Substitutions in a nanobody designed against Panagrolaimus 3-hydroxyacyl-CoA dehydrogenase

The target was 3-hydroxyacyl-CoA dehydrogenase from Panagrolaimus, possibly a single domain of it: MKLVEVIKGQETSDEVYETLLEFCRKVGKSPVRCRDTHGFIVNRLLIPYLLESIRMFERGDASKEDIDTAMKLGTGHPMGPFELCDFIGLDTLKFVVDGWHQRFPEDARFEPSKSMDNLVKDGKMGRKSGEGYHSYFA

The starting nanobody, numbered sequentially like the target and not by an antibody scheme, was: QVQLQESGGGLVQAGGSLRLSCAASGYLSSFEVVGWYRQAPGKEREFVAAINPSGSTYYADSVKGRFTISRDNAKNTVYLQMNSLKPEDTAVYYCAAADKDDKRKVYWGQGTQVTVSS

Here is the predicted structure of the unmutated complex.
């Protein structure tokens, strides 16, 4: 069953909102309620998590491979954070991070990553390009 | 069992052009991505360019604007057009492909030598 984040704006009546939620259930989706905030639920939580994983790597706290393994085995995530970055695409992630950083320049959680910026500059966008934080030719 | 065969290498003067070909024994649509790598003497193999089934292309910064990767699905062949060649482009060029269905299957060609004289 596929997740849908159903956004409630300030001008949306409760009746309209509940009708939308019921429609999502009838088409086989699993709706969750969310206010109109940047990144809603999944991206709002996931992007800072991915960036902090990258910052651990950039500081030398652990290898990309060990961070991926730890998160898969320790939390049951189907992908580790570097595998997920490469799956999403580093150009896509960079676009989101740059936009949030511009919008919230004082929030350290959205500081751009030097390693991600360098990979994107060098054409290494993740799985779709064969290279990212990992190599998909190795 | 997929095989990749590179061709089109050779000796060329600086400023010149070469077109490399990578012929696959199977369909290009069976790959998640096809790429070119190169290895100069005494150096590690490095990424040059990649193309995926959607037609999106990606380039290392050092070749951007000079090299163009393309494909011909009917011929199951990927090309690397190399223009404005420099002596630092001298290397063995390898074609590589990642299997779409089996993420652990990677195929490499045997390589083709490109030598750029000054």
């Amino acid at each position: 069953m596929k997740l849908v984040e159903v956004i409630k704006g300030q001008e949306t009546s409760d009746e309209v909102y509940e009708t939308l939620l019921e429609f999502c259930r009838k088409v086989g989706k699993s709706p969750v309620r969310c206010r109109d905030t940047h990144g809603f639920i999944v991206n709002r939580l996931l992007i800072p998590y991915l960036l902090e994983s990258i910052r651990m790597f950039e500081r030398g706290d652990a290898s990309k491979e060990d961070i991926d393994t730890a998160m898969k085995l320790g939390t049951g995530h189907p992908m580790g954070p570097f595998e997920l970055c490469d799956f999403i695409g580093l150009d896509t992630l960079k676009f989101v991070v740059d936009g949030w950083h511009q919008r919230f320049p004082e929030d350290a959680r959205f500081e751009p990553s030097k390693s991600m910026d360098n990979l994107v500059k060098d054409g290494k966008m993740g799985r779709k390009s064969g290279e990212g934080y990992h190599s998909y030719f190795a | 069992q997929v095989q990749l065969q590179e061709s089109g290498g050779g000796l060329v003067q600086a400023g010149g052009s070469l077109r490399l070909s990578c012929a696959a024994s199977g369909y290009l649509s069976s790959f998640e991505v096809v790429g070119w790598y190169r290895q100069a003497p005494g150096k590690e193999r490095e990424f040059v360019a990649a193309i995926n089934p959607s037609g999106s292309t990606y380039y290392a910064d050092s070749v951007k604007g000079r090299f163009t990767i393309s494909r011909d699905n009917a011929k199951n062949t990927v090309y690397l057009q190399m223009n404005s060649l420099k002596p630092e482009d001298t290397a063995v060029y390898y074609c590589a492909a990642a299997d779409k269905d089996d993420k652990r299957k990677v195929y490499w060609g045997q390589g083709t030598q490109v030598t750029v004289s000054s």

All structures and binding effects described here, however plausible, were computed and not measured.

In the first step, once p.Val34Ile/p.Gly35Arg was introduced, the binder was predicted to hold the target far more loosely. Both original CDR1 residues had only grazed target Phe137, and the variant could not be placed reliably on the target. Isoleucine added little bulk, but arginine put a long, charged side chain where there had been none, which may have crowded the site. The starting sequence remained the working design.

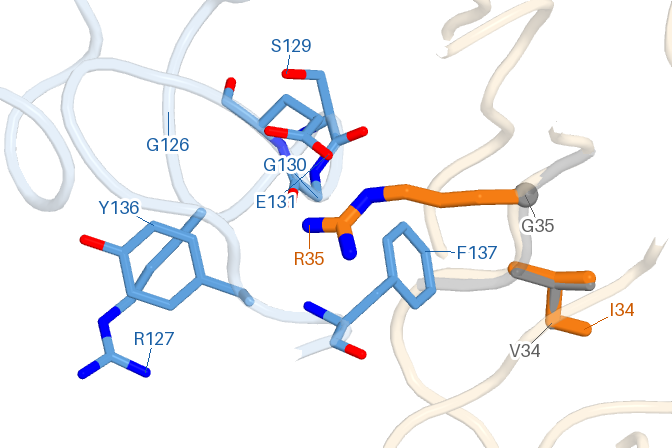
Close-up of p.Val34Ile/p.Gly35Arg on the earlier pose near target Ser129, Glu131 and Phe137, with old side chains gray, new ones orange and target residues blue. In every panel, a dashed line is a polar contact in that particular model; only those that persist from model to model count as bonds in the text.

The second step, p.Val34Ser/p.Tyr59Val, greatly impaired predicted binding and was discarded. Binder Val34 had lain at the fringe of target Phe137, while Tyr59 in CDR2 had formed a backbone-to-backbone hydrogen bond with target Gly123. No dependable binding mode emerged. Valine could in principle have kept that bond, so the contacts did not explain the loss.

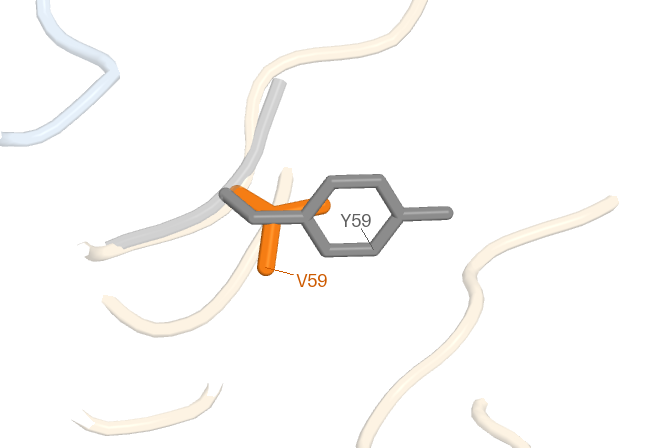
Close-up of p.Tyr59Val on the earlier pose, with no target residue near enough to be drawn.

With p.Val33Leu/p.Gly35Leu in place at the third step, the modelled binder plausibly bound much worse. Binder Val33 in CDR1 had rested against target Ser129, Gly130 and Phe137, close to the target's backbone. Both leucines were hydrophobic, but they may have needed more room than valine and glycine had occupied. The complex became uncertain, and neither was kept.

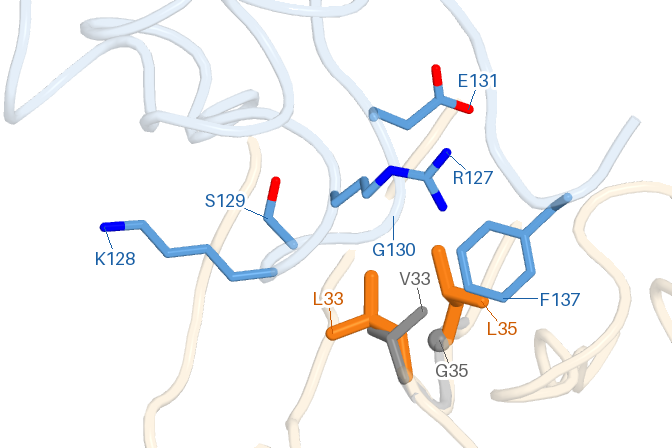
Close-up of p.Val33Leu/p.Gly35Leu on the earlier pose near target Ser129, Gly130 and Phe137.

Under p.Val33Tyr/p.Ala98Trp, the fourth step, expected affinity fell sharply. Binder Val33 and the CDR3 residue Ala98 had both leaned on target Phe137. Aromatic rings can pack well against phenylalanine, but these replaced small side chains already in contact with it and possibly did not fit. No convincing pose was found, and the working design was unchanged.

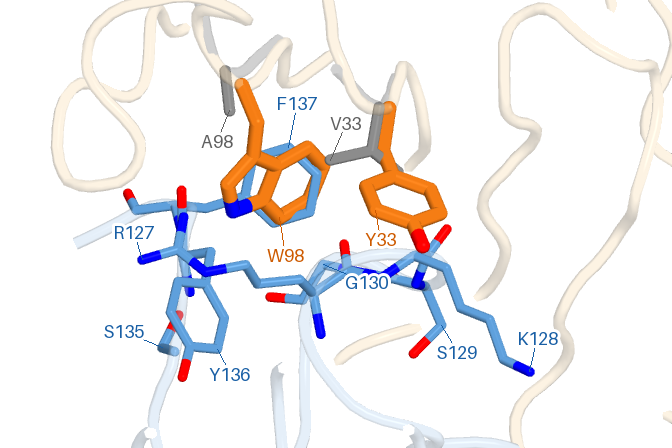
Close-up of p.Val33Tyr/p.Ala98Trp on the earlier pose near target Ser129, Tyr136 and Phe137.

At the fifth step, the binder with p.Ala98Val/p.Val106Ser was predicted to outbind the working design. In CDR3, Val98 kept the alanine's contact with target Phe137 and also reached target Tyr136, suggesting room for a modest hydrophobic enlargement. Ser106 still lay against Phe137 and added a hydrogen bond to the backbone of target Ala138, which valine's nonpolar side chain could not have offered. Elsewhere, binder Trp108 shifted its hydrogen bond from the backbone of Phe137 to that of Ala138, and binder Glu32 lost its salt bridge with target Arg127. Neither substitution could be credited alone, and both entered the working design.

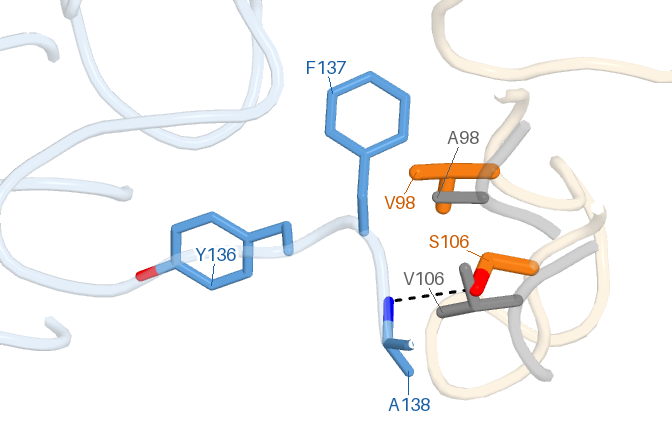
Close-up of p.Ala98Val/p.Val106Ser with target Tyr136, Phe137 and Ala138.

Once p.Tyr58Gln/p.Ala97Gln was made in the sixth step, predicted binding became far weaker. Binder Tyr58 in CDR2 had spread across target Gly123, Met125, Lys128 and Ser129, whereas Ala97 in CDR3 had hardly met Phe137. A flexible glutamine may have been a poor stand-in for tyrosine's flat ring and hydroxyl. The variant lacked a credible pose and was set aside.

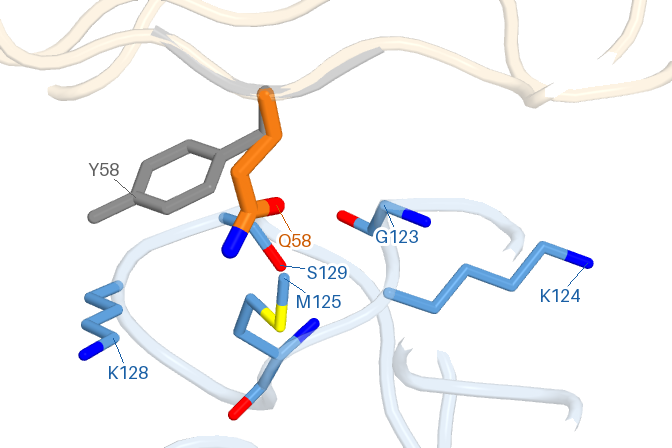
Close-up of p.Tyr58Gln on the earlier pose near target Gly123, Met125, Lys128 and Ser129.

The seventh step, p.Val33Ser/p.Tyr58Ser, severely reduced computed binding and was not retained. In the working design, binder Val33 had touched target Ser129 and Phe137, and Tyr58 had covered the stretch around Met125. Small, polar serines presumably left both patches poorly filled, and the binder's placement became unreliable. Relieving bulk at position 33 had fared no better than adding it.

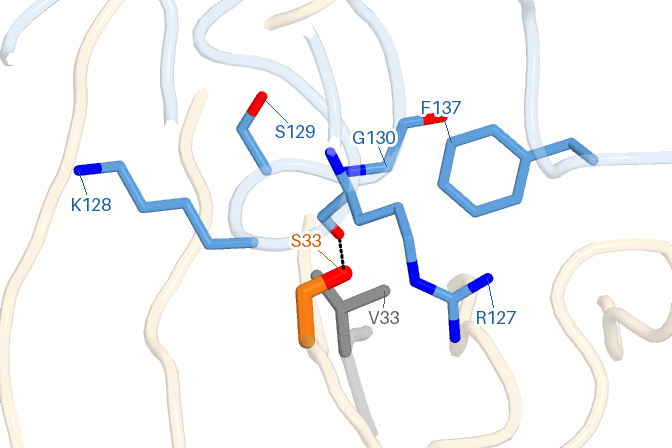
Close-up of p.Val33Ser with target Ser129, Gly130 and Phe137.

With p.Gly35Ser/p.Ala96Leu in place at the eighth step, the binder was expected to bind much worse. Binder Ala96 in CDR3 had sat directly against target Phe137, with Gly35 at the edge of the same residue. Both substitutions added volume there, and the absence of a trustworthy pose was consistent with a tight space around the ring. The pair was dropped.

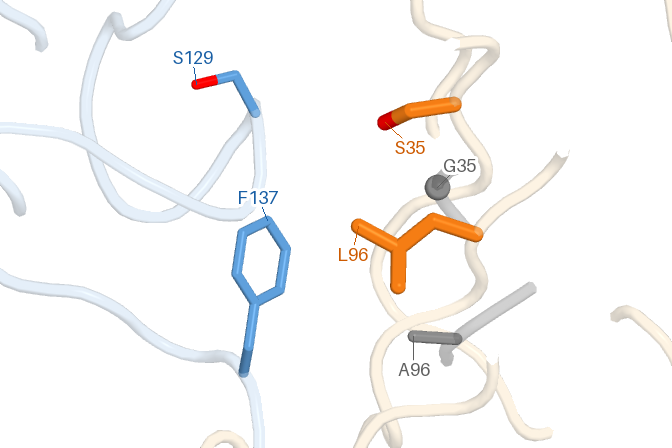
Close-up of p.Gly35Ser/p.Ala96Leu with target Ser129 and Phe137.

In the case of p.Tyr58Phe/p.Lys103Leu, the ninth step, predicted affinity decreased steeply. Phenylalanine preserved the ring that binder Tyr58 had laid against target Met125 and Lys128, removing only its hydroxyl, while leucine took the charge from a CDR3 lysine that had merely brushed target Tyr136. Neither group had shown a hydrogen bond or salt bridge to the target, so the contacts did not account for the unresolved pose. The working design stood.

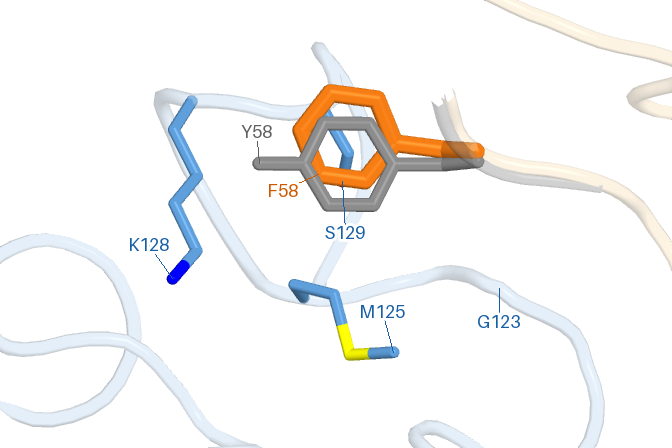
Close-up of p.Tyr58Phe on the earlier pose near target Gly123, Met125, Lys128 and Ser129.

At the tenth step, the binder with p.Val33Leu/p.Tyr59Val fell far short of the working design in predicted binding. The original residues had supplied packing against target Ser129 and Phe137 and the main-chain bond to target Gly123, respectively. Each substitution had already appeared in a poorly performing pair, and together they again gave no settled complex. Their separate effects remained unknown, and neither was carried forward.

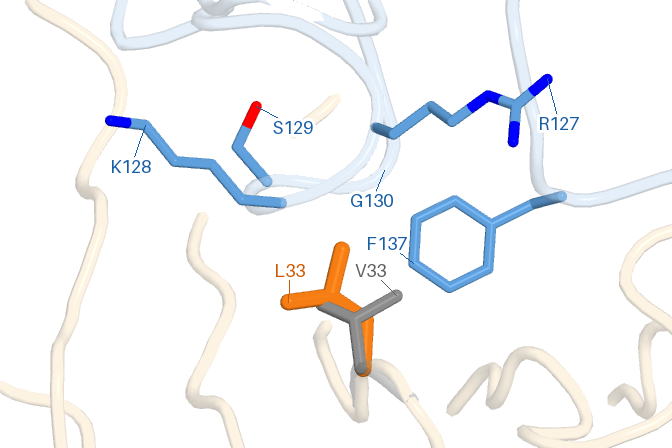
Close-up of p.Val33Leu on the earlier pose near target Ser129, Gly130 and Phe137.

Once p.Val33Pro/p.Asn52Leu was introduced in the eleventh step, the modelled binder held the target far more loosely. Binder Asn52 in CDR2 had formed a hydrogen bond with the backbone of target Lys128, which a leucine side chain could not reproduce. Proline, though close to valine in size, may have distorted CDR1 beside target Ser129 and Phe137. The pose was uncertain and the variant was rejected.

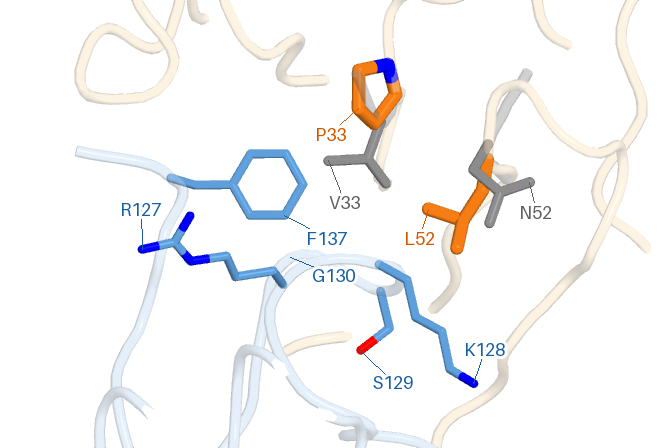
Close-up of p.Val33Pro/p.Asn52Leu on the earlier pose near target Lys128, Ser129 and Phe137.

The twelfth step, p.Val34Ser/p.Tyr58Trp, strongly impaired predicted binding, leaving the working design as it was. Tryptophan kept position 58 aromatic but changed the shape presented to target Gly123, Met125, Lys128 and Ser129. Binder Val34 had scarcely contacted the target, and this position usually faces a nanobody's core, so serine might have disturbed the fold. Either could have explained the lack of a reliable pose.

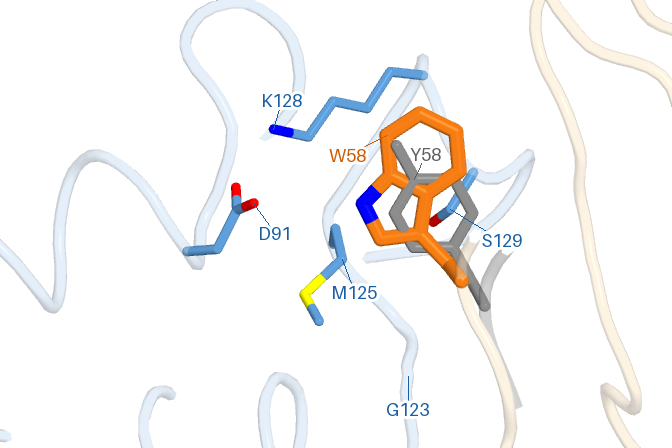
Close-up of p.Tyr58Trp with target Asp91, Gly123, Met125, Lys128 and Ser129.

With p.Asn52Tyr/p.Tyr58Met in place at the thirteenth step, the binder plausibly bound far worse, according to the predictions. Both original CDR2 residues had engaged target Lys128, Asn52 by a hydrogen bond and Tyr58 by packing. A bulky tyrosine was unlikely to match asparagine's short polar reach, and methionine offered no flat ring. No well-defined complex resulted, and the pair was discarded.

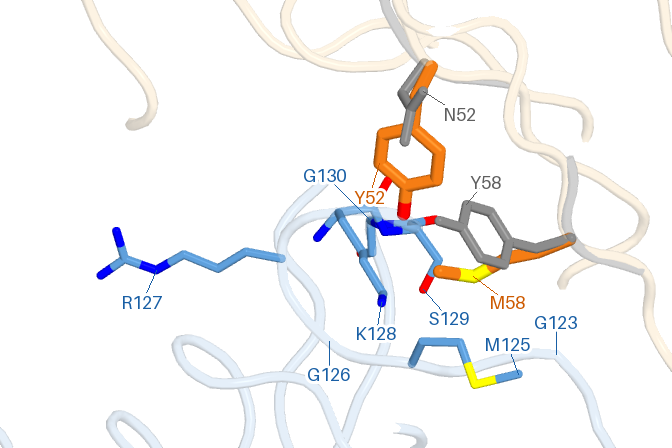
Close-up of p.Asn52Tyr/p.Tyr58Met on the earlier pose near target Met125, Lys128 and Ser129.

Under p.Val33Leu/p.Gly35Asp, the fourteenth step, expected affinity dropped by a wide margin. Binder Val33 and Gly35 had both bordered target Phe137, the glycine only faintly, and the variant could not be positioned with confidence. Aspartate brought a charge toward a hydrophobic ring, but neutral replacements had also accompanied losses, so limited space at position 35 seemed the more general explanation. The working design was retained.

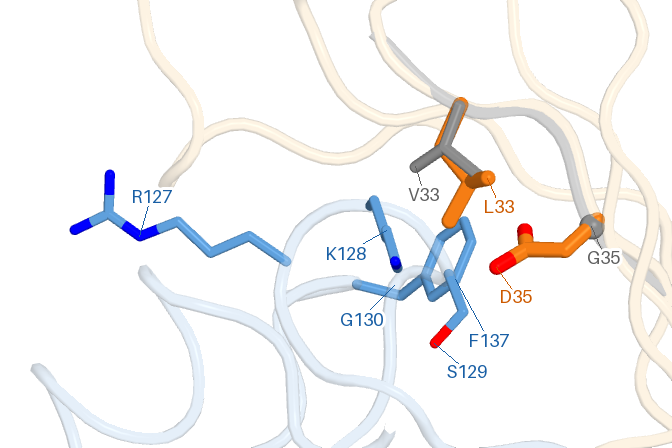
Close-up of p.Val33Leu/p.Gly35Asp on the earlier pose near target Ser129, Gly130 and Phe137.

At the fifteenth step, the binder with p.Glu32Tyr/p.Arg104Lys surpassed the working design in predicted binding. Binder Glu32 in CDR1 had lacked a stable target contact since the fifth step, whereas Tyr32 lay against target Arg127 and Lys128. An aromatic ring suits such residues, since it can rest along their long side chains and interact with their positive charges. Lys104 in CDR3, like the arginine before it, only skimmed target Ala138, but its neighbor Lys103 gained a salt bridge with target Glu15. The gain could not be assigned to either substitution alone, and both were carried forward.

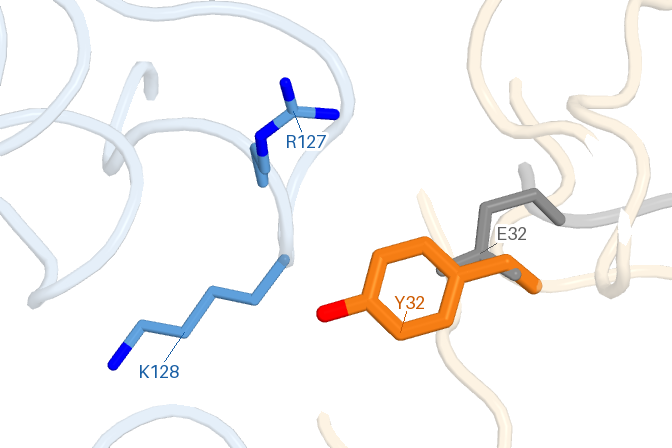
Close-up of p.Glu32Tyr with target Arg127 and Lys128.

Once p.Asn52Met/p.Tyr58Phe was made in the sixteenth step, the binder was predicted to bind far more loosely. Methionine could not replace the amide of binder Asn52 at the backbone of target Lys128, and phenylalanine again stripped the hydroxyl from the ring beside target Met125. The lost hydrogen bond was a possible cause of the uncertain pose, although the substitutions were not separated. Neither was kept.

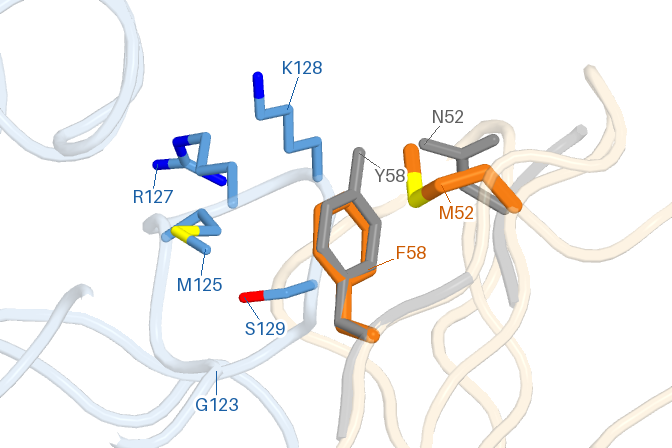
Close-up of p.Asn52Met/p.Tyr58Phe on the earlier pose near target Met125, Lys128 and Ser129.

The best design overall carried p.Glu32Tyr/p.Ala98Val/p.Arg104Lys/p.Val106Ser. It was predicted to bind far better than the starting nanobody, with moderate confidence in the modelled interface. Its sequence was: QVQLQESGGGLVQAGGSLRLSCAASGYLSSFYVVGWYRQAPGKEREFVAAINPSGSTYYADSVKGRFTISRDNAKNTVYLQMNSLKPEDTAVYYCAAVDKDDKKKSYWGQGTQVTVSS

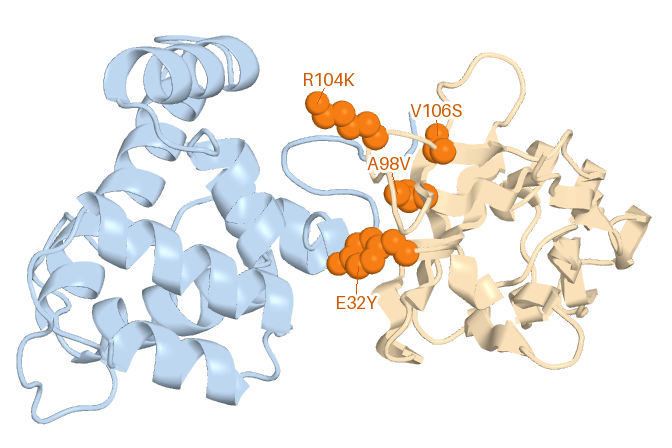
The whole final complex, with the target pale blue, the binder pale orange and side chains differing from the start shown as orange spheres.

Overall, the predictions favored a binder that enclosed target Phe137 with compact side chains, namely Val33, Ala96, Val98 and Ser106, alongside framework Tyr37 and Trp108. Ser106 and Trp108 also supplied hydrogen bonds to the backbone of target Ala138. Along the target stretch from Gly123 to Ser129, they favored tyrosines at binder positions 32 and 58, a short amide at 52, and Tyr59 with its backbone bond to Gly123. Binder Lys103 provided a positive charge opposite target Glu15. Other contacts persisted without being varied: binder Tyr37 hydrogen-bonded to target Glu131, Phe47 lay against Gly123, Lys124 and Glu131, Ala50 met Ser129, and Asp61 and Lys64 engaged Lys121 through a salt bridge and a bond to its backbone, respectively.

Because substitutions were always paired, the evidence against any single one was indirect. With that limit, the predictions argued against large or charged side chains crowding target Phe137, against replacing binder Val33, Val34, Gly35 or Tyr59, and against exchanging Asn52 or Tyr58, even for a residue as similar to tyrosine as phenylalanine.